A surface that mixes hydrophobic and charged side chains poses a chemical problem: a binder must bury the former without stripping the latter of water and leaving them unpaired. The site considered here, on excinuclease ABC subunit C from Candidatus Giovannonibacteria, was such a surface, spread over strands, a loop and a helical stretch. The binder was a nanobody. All structures and binding outcomes below were predicted computationally, and none was measured.

Target sequence: MYFVYVLQSQKDGIIHIGSTGNVEKRLLAHNAGKVSYTKHKKPWQLIYREEVRDKHRAFSLERFYKTPQGQSILKKKIESKSQA

Starting nanobody: EVQLQASGGGFVQPGGSLRLSCAASGYIFSSRVMGWFRQAPGKEREFVSAITSGSGGTTYYADSVKGRFTISRDNSKNTVYLQMNSLRAEDTATYYCAPAWRFESSTRFVPFDYWGQGTQVTVSS

In silico complex, binder last:
């Protein structure tokens, strides 16, 4: 079981989209500075996660969310989940 | 229902000042980057300013307002403020607040669609 997740930097507001088998462990690694491409923008807040059936689908969905069309869809999903 | 409420707008002469405020529900505000956006008639909504939620809060400004506008936040009141000084006719717009993010390759902030009421700012002689 895999997840696509979205973090927001509390330093500069940029988002990071990733995929992992364990969101809690991955978030701790980002905030501990153990991930080189995100360490300079810590602390990070988890603002969204979505379960995906396997690693390949998670990676494909991650890439889609990085496109303009995917970002529009992702925004709506985040907005709906925050209200629910 | 989204609960974002901007206020403090009005009529002002060029060179004048106004202070806008925006109260938000706690779950929208407390962990979020907050932004101010504005829309003049016949124009698209544009970014004005943003402030992060971290300790001390990092501030961002559109080039057109740098040095004139100051964003701040009071986390105990779930409120973000915009102090607008040296106002000009081109600042005339409806001002909105929203939580915001920016994409990896972008320097501009994009608002979440949690729009509440805007507040009208009109600068004319």
């Amino acid at each position: 079981m895999y997840f696509v997740y979205v973090l927001q930097s509390q330093k500069d507001g940029i988002i990071h989209i990733g995929s992992t088998g364990n969101v809690e462990k991955r978030l701790l690694a980002h905030n501990a500075g153990k991930v080189s491409y995100t360490k300079h923008k810590k602390p990070w807040q988890l603002i969204y996660r979505e379960e995906v059936r396997d690693k390949h689908r998670a990676f494909s969905l991650e890439r889609f969310y990085k496109t303009p069309q995917g970002q529009s869809i992702l925004k709506k999903k985040i907005e709906s989940k925050s209200q629910a | 229902e989204v609960q974002l409420q901007a206020s403090g707008g009005g009529f002002v002469q060029p060179g004048g000042s106004l202070r806008l405020s925006c109260a938000a529900s706690g779950y929208i505000f407390s962990s979020r980057v907050m932004g101010w956006f504005r829309q003049a008639p016949g124009k698209e909504r544009e970014f004005v300013s943003a402030i992060t939620s971290g300790s001390g809060g990092t501030t961002y400004y559109a080039d057109s307002v740098k040095g004139r506008f100051t964003i701040s936040r009071d986390n105990s009141k779930n409120t973000v403020y915009l102090q607008m000084n040296s106002l000009r006719a081109e600042d005339t717009a409806t001002y909105y607040c929203a939580p915001a993010w920016r994409f990896e390759s972008s320097t501009r902030f994009v608002p979440f669609d949690y729009w509440g009421q805007g507040t009208q700012v009109t600068v004319s002689s």

Numbering runs sequentially along each chain rather than by an antibody scheme. Each step made replacements in the parent sequence, meaning the best binder up to that point, and was judged against it. The starting nanobody could not be placed reliably on the target.

## Step 1: Position 109

The variant changing phenylalanine 109 to methionine was predicted to bind much like the parent sequence. Neither this flexible side chain nor the original ring, in the binder's CDR3 loop, gave a dependable complex to interpret. Phe109 was retained.

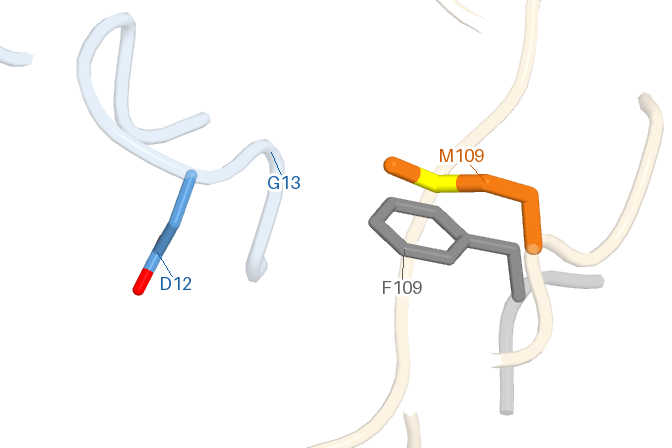
Phenylalanine 109 to methionine with target Asp12 and Gly13; close-ups show the old side chain in gray, the new in orange and target residues in blue. Throughout, dashed lines are the polar contacts of just the one model drawn; the text counts only contacts that most of the models share.

## Step 2: Positions 31 and 103

With serine 31 to threonine in CDR1 and phenylalanine 103 to tryptophan in CDR3, predicted binding rose. A defined complex emerged, in which Thr31 hydrogen-bonded to target Gln45, while Trp103 lay against target Ile15, Ile17 and Gln71. The larger ring plausibly covered more hydrophobic surface, although the two contributions could not be separated here. Both were carried forward.

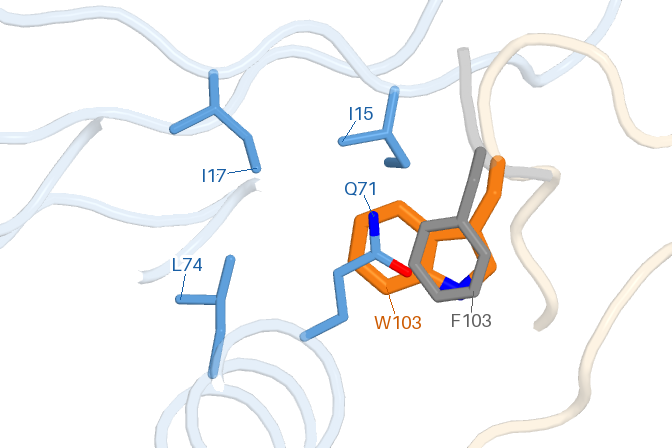
Phenylalanine 103 to tryptophan with target Ile15, Ile17, Gln71 and Leu74.

## Step 3: Positions 33 and 112

Changing valine 33 to glutamine and phenylalanine 112 to isoleucine greatly impaired modelled binding, and both were discarded. In the parent sequence, Val33 of CDR1 touched target Gln8, and Phe112 of CDR3 rested on the target helix at Lys75, Ile78 and Glu79. The variant had no reliable placement; either the added polarity or the missing ring could have been responsible.

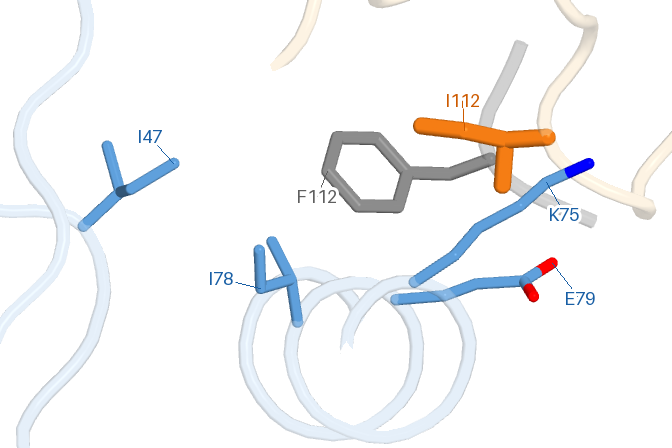
Phenylalanine 112 to isoleucine with target Ile47, Lys75, Ile78 and Glu79.

## Step 4: Position 113

On changing aspartate 113 to asparagine, the predicted interaction was essentially unaffected. The neutral amide removed a like-charge pairing with target Glu79 while preserving side-chain contact and a backbone hydrogen bond to it. The repulsion apparently cost little, and Asp113 stayed in CDR3.

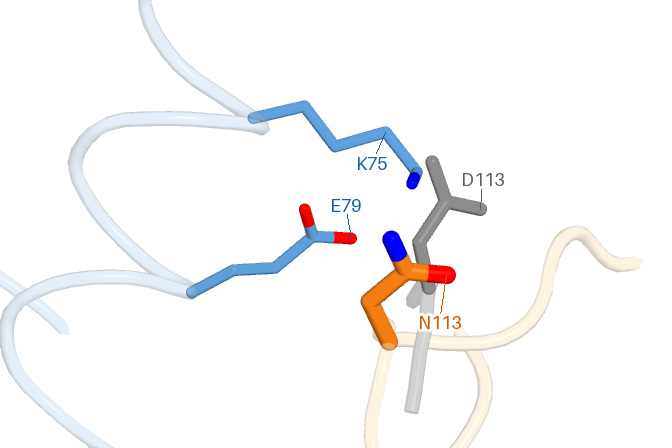
Aspartate 113 to asparagine with target Lys75 and Glu79.

## Step 5: Positions 101 and 111

Given tryptophan 101 to glutamate and proline 111 to lysine, both in CDR3, expected binding was sharply diminished. Trp101 had nestled among target Ile15, Ile47, Lys75 and Ile78, and the Pro111 backbone had hydrogen-bonded to Lys75. No dependable complex remained. A carboxylate among isoleucines or a new positive charge near Lys75 might explain this, and neither replacement was kept.

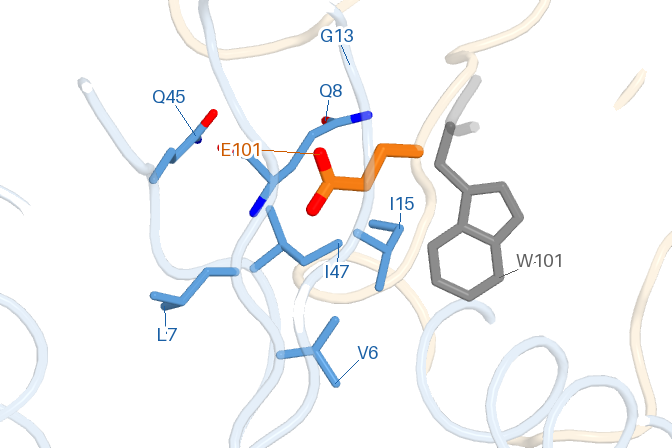
Tryptophan 101 to glutamate, laid onto the earlier design's pose, with target residues including Gln8, Ile15 and Ile47.

## Step 6: Position 113

When aspartate 113 to threonine was assessed, the binder performed like the parent sequence in the predictions. Threonine only grazed target Glu79, losing both the backbone hydrogen bond and the charge repulsion. These effects may have cancelled, or both may have been minor. Asp113 again remained.

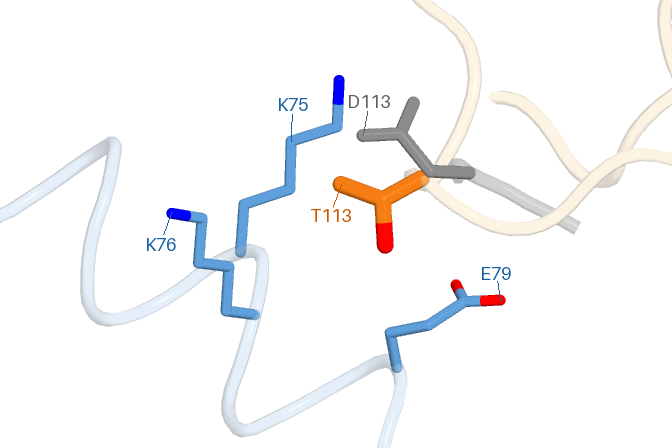
Aspartate 113 to threonine with target Lys75, Lys76 and Glu79.

## Step 7: Positions 102 and 114

The variant combining arginine 102 to isoleucine with tyrosine 114 to histidine was a weaker predicted binder and was set aside. Arg102 had formed a salt bridge with target Asp12 and hydrogen-bonded to its backbone, while lying against Ile14 and pairing main chains with Gly13 and Ile15. Tyr114, at the end of CDR3, had touched target Glu79 and hydrogen-bonded to Ser82. The variant's placement was uncertain, so the loss could not be apportioned.

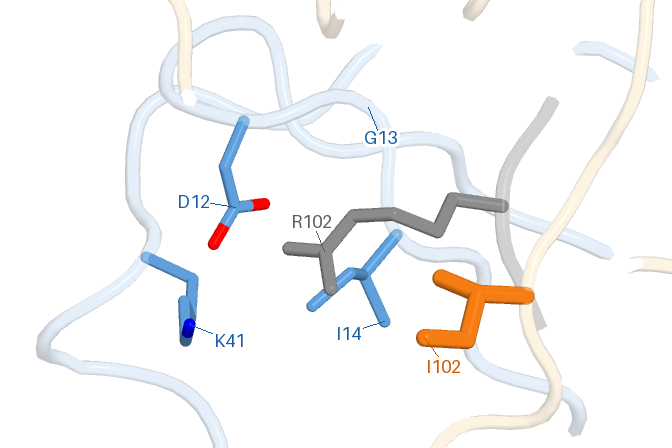
Arginine 102 to isoleucine with target Asp12, Gly13, Ile14 and Lys41.

## Step 8: Position 101

With tryptophan 101 to lysine alone, predicted binding fell steeply. The ring's contacts with the target isoleucines and Lys75 gave way to an ill-defined complex. Like glutamate earlier, lysine introduced charge into largely hydrophobic surroundings, suggesting that neither sign suited them. It was not adopted.

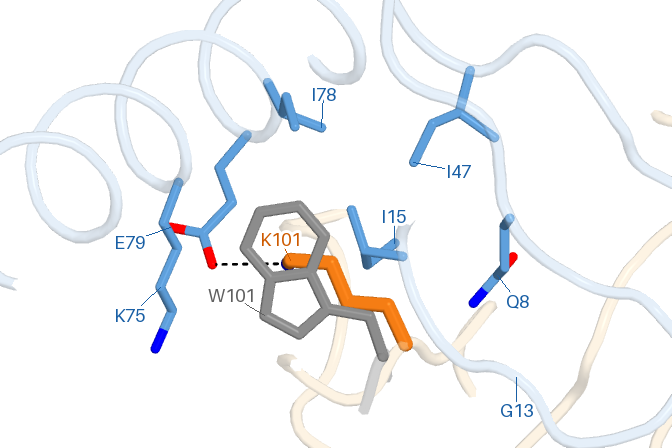
Tryptophan 101 to lysine with target residues including Ile15, Ile47, Lys75 and Ile78.

## Step 9: Position 101

Changing tryptophan 101 to phenylalanine greatly improved modelled binding. The smaller ring kept contact with target Ile15 and Lys75 but gave up Ile47 and Ile78. Around it, the binder's Phe112 reached Ile47 and its Trp103 reached Lys75, which its Val110 no longer touched. A compact nonpolar ring probably let the neighbouring aromatics settle more closely. This variant became the parent sequence.

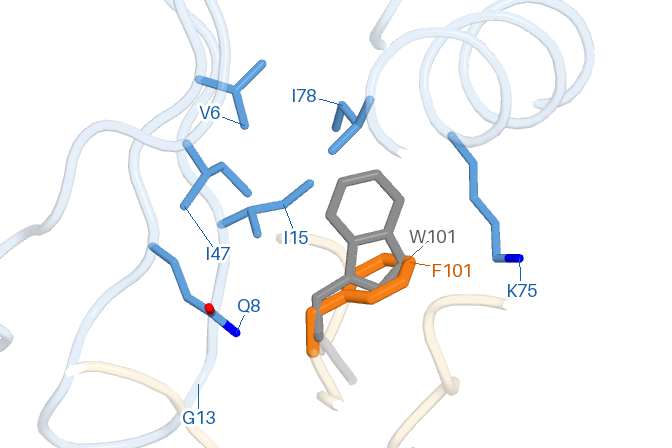
Tryptophan 101 to phenylalanine with target residues including Ile15, Ile47, Lys75 and Ile78.

## Step 10: Position 102

On changing arginine 102 to glycine, the predicted interaction suffered severely, leaving no trustworthy placement. Glycine could in principle still pair with the backbone of target Gly13 and Ile15, but had no side chain to reach Asp12 or cover Ile14, and it may also have loosened the loop. Arg102 was kept.

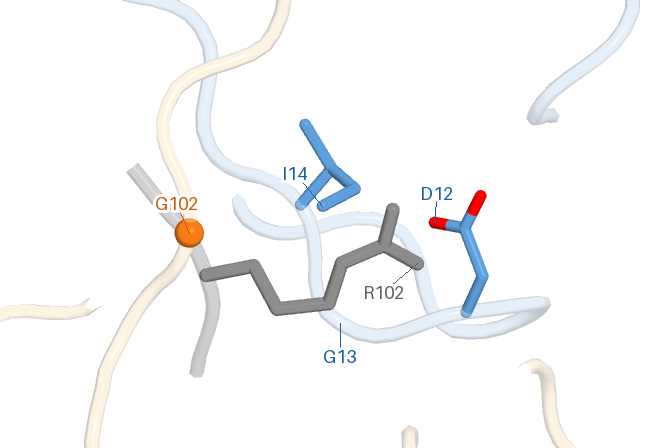
Arginine 102 to glycine with target Asp12, Gly13 and Ile14.

## Step 11: Position 103

Given tryptophan 103 to phenylalanine, a reversion, expected binding was much diminished. The smaller ring still met target Ile15 and Gln71 but lost Lys75, and a new contact between binder Glu104 and target Ile14 did not compensate. The indole's reach seemed to matter, supporting a role for it in step 2. Trp103 stayed.

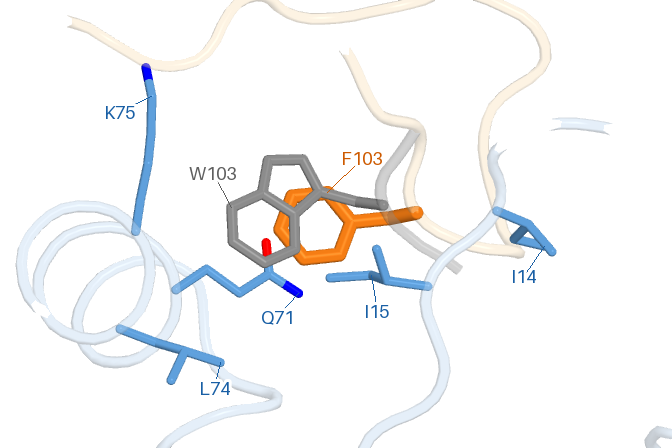
Tryptophan 103 to phenylalanine with target residues including Ile15, Gln71 and Lys75.

## Step 12: Positions 102 and 109

When arginine 102 to phenylalanine and phenylalanine 109 to arginine were assessed together, the binder fell far below the parent sequence in predicted binding. Phe109 had only brushed target Asp12, whereas Arg102 had hydrogen-bonded to its backbone, which a phenyl ring cannot do. Relocating the positive charge evidently offered no substitute, though the uncertain complex left the cause open. Both were dropped.

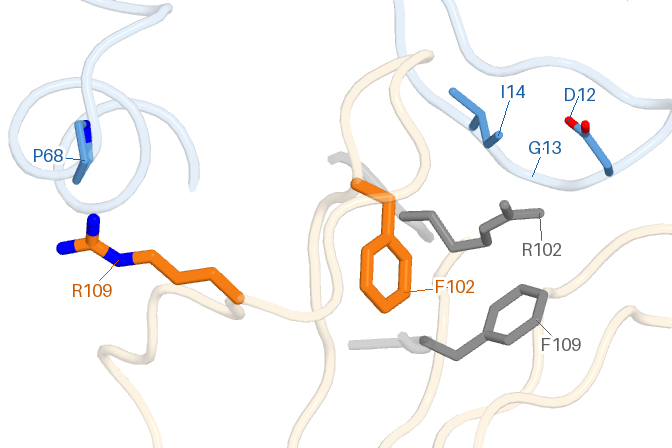
Arginine 102 to phenylalanine and phenylalanine 109 to arginine with target Asp12, Gly13, Ile14 and Pro68.

## Step 13: Positions 101 and 113

The variant with phenylalanine 101 to tyrosine and aspartate 113 to serine was a much weaker predicted binder. Tyr101 kept target Ile15 but lost Lys75. Ser113 still touched target Glu79, but lacked the backbone bond to it and the salt bridge that Asp113 by then made with Lys75. The binder's Phe112 and Tyr114 also left Glu79, and its Thr31 lost the bond to Gln45. New contacts from binder Glu104 and Val110 did not offset this apparent loosening, and neither replacement was kept.

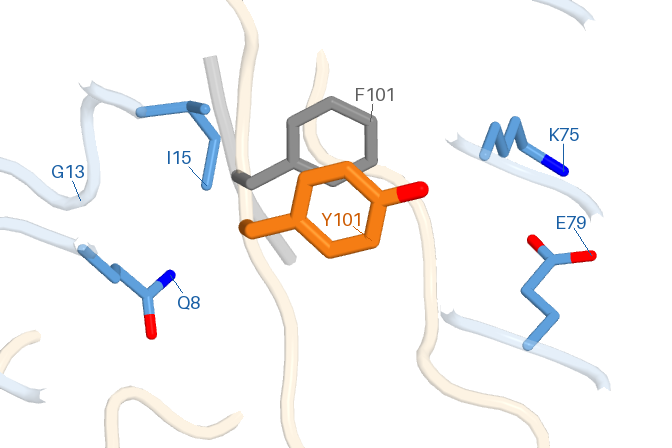
Phenylalanine 101 to tyrosine with target residues including Ile15, Lys75 and Glu79.

## Step 14: Position 101

With phenylalanine 101 to tyrosine alone, predicted binding dropped sharply, so this replacement could have accounted for the preceding loss. The ring still met target Ile15 and Lys75, but binder Trp103 shifted from Lys75 to Ile17, and the Pro111 backbone lost its bond to Lys75. The hydroxyl perhaps crowded a snug, nonpolar space. Phe101 remained.

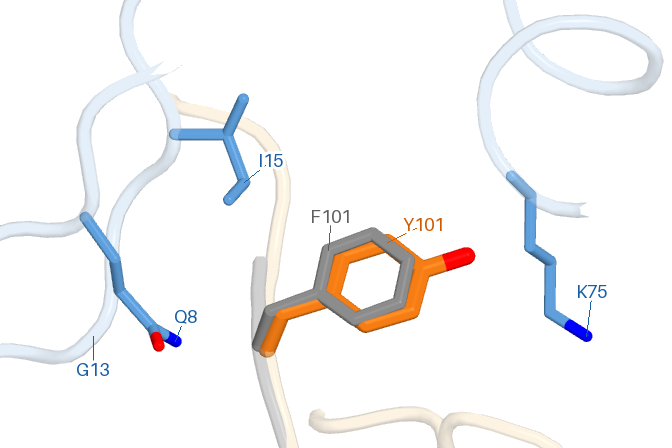
Phenylalanine 101 to tyrosine with target Gln8, Gly13, Ile15 and Lys75.

## Step 15: Position 111

Changing proline 111 to isoleucine strongly impaired modelled binding and was not pursued. The backbone hydrogen bond to target Lys75 survived, and only a bond between binder Glu104 and target Tyr37 disappeared. The contacts explained little; proline's rigid ring may have held CDR3 in shape.

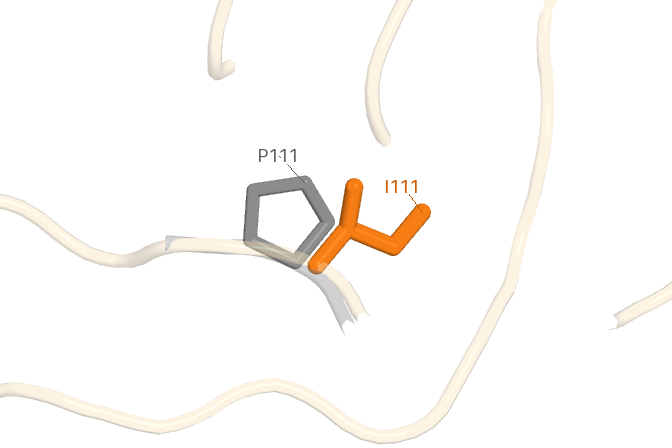
Proline 111 to isoleucine, with no target residue close enough to be drawn.

## Step 16: Positions 53 and 104

On changing serine 53 to phenylalanine in CDR2 and glutamate 104 to proline in CDR3, the predicted interaction benefited. Phe53 only skimmed target Gln10, to which serine had hydrogen-bonded. Pro104 exchanged glutamate's bond to target Tyr37 for contact with Ile15, and binder Arg32 gained contact with Ile47. Added hydrophobic cover and a stiffer loop may have outweighed the lost bonds, though neither replacement was tested alone. Both were kept.

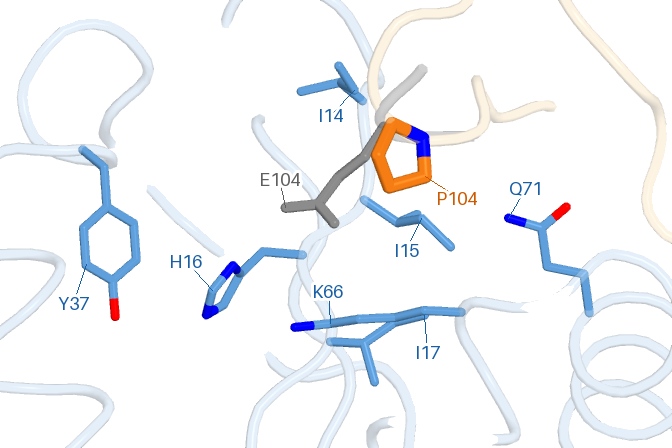
Glutamate 104 to proline with target residues including Ile14, Ile15, Tyr37 and Gln71.

## The resulting interface

The variant from step 16 was the best overall, with a confidently modelled interface and predicted binding far above the start. It carried Thr31, Phe53, Phe101, Trp103 and Pro104.

Final nanobody: EVQLQASGGGFVQPGGSLRLSCAASGYIFSTRVMGWFRQAPGKEREFVSAITFGSGGTTYYADSVKGRFTISRDNSKNTVYLQMNSLRAEDTATYYCAPAFRWPSSTRFVPFDYWGQGTQVTVSS

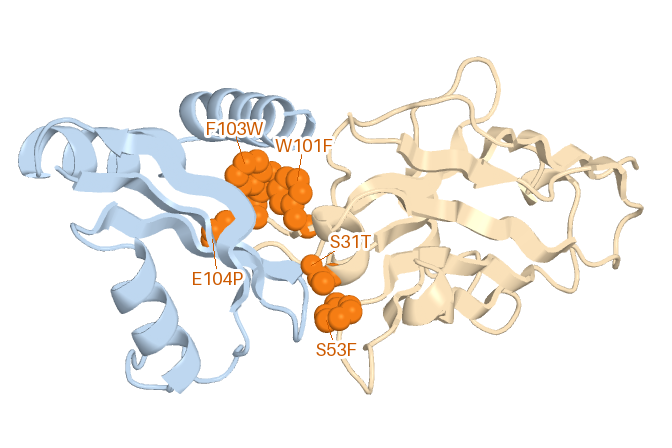
The final complex, with the target in pale blue, the binder in pale orange and side chains that differ from the start as orange spheres.

The predictions favored a CDR3 that covered target Ile15 and Lys75 with closely matched aromatic rings: phenylalanine at binder position 101 and the larger tryptophan at 103. They favored arginine at 102, engaging target Asp12 while its backbone paired with the adjoining strand, and proline at 111. Binder Phe112 and Tyr114 lined the target helix, and Thr31 and Pro104 added contacts with target Gln45 and Ile15, but these were changed only in pairs and their individual worth remained uncertain. Position 113 tolerated asparagine or threonine when tested singly. The features to avoid, by the same predictions, were charge or a hydroxyl at 101, a smaller ring at 103, and the loss of Arg102 or Pro111.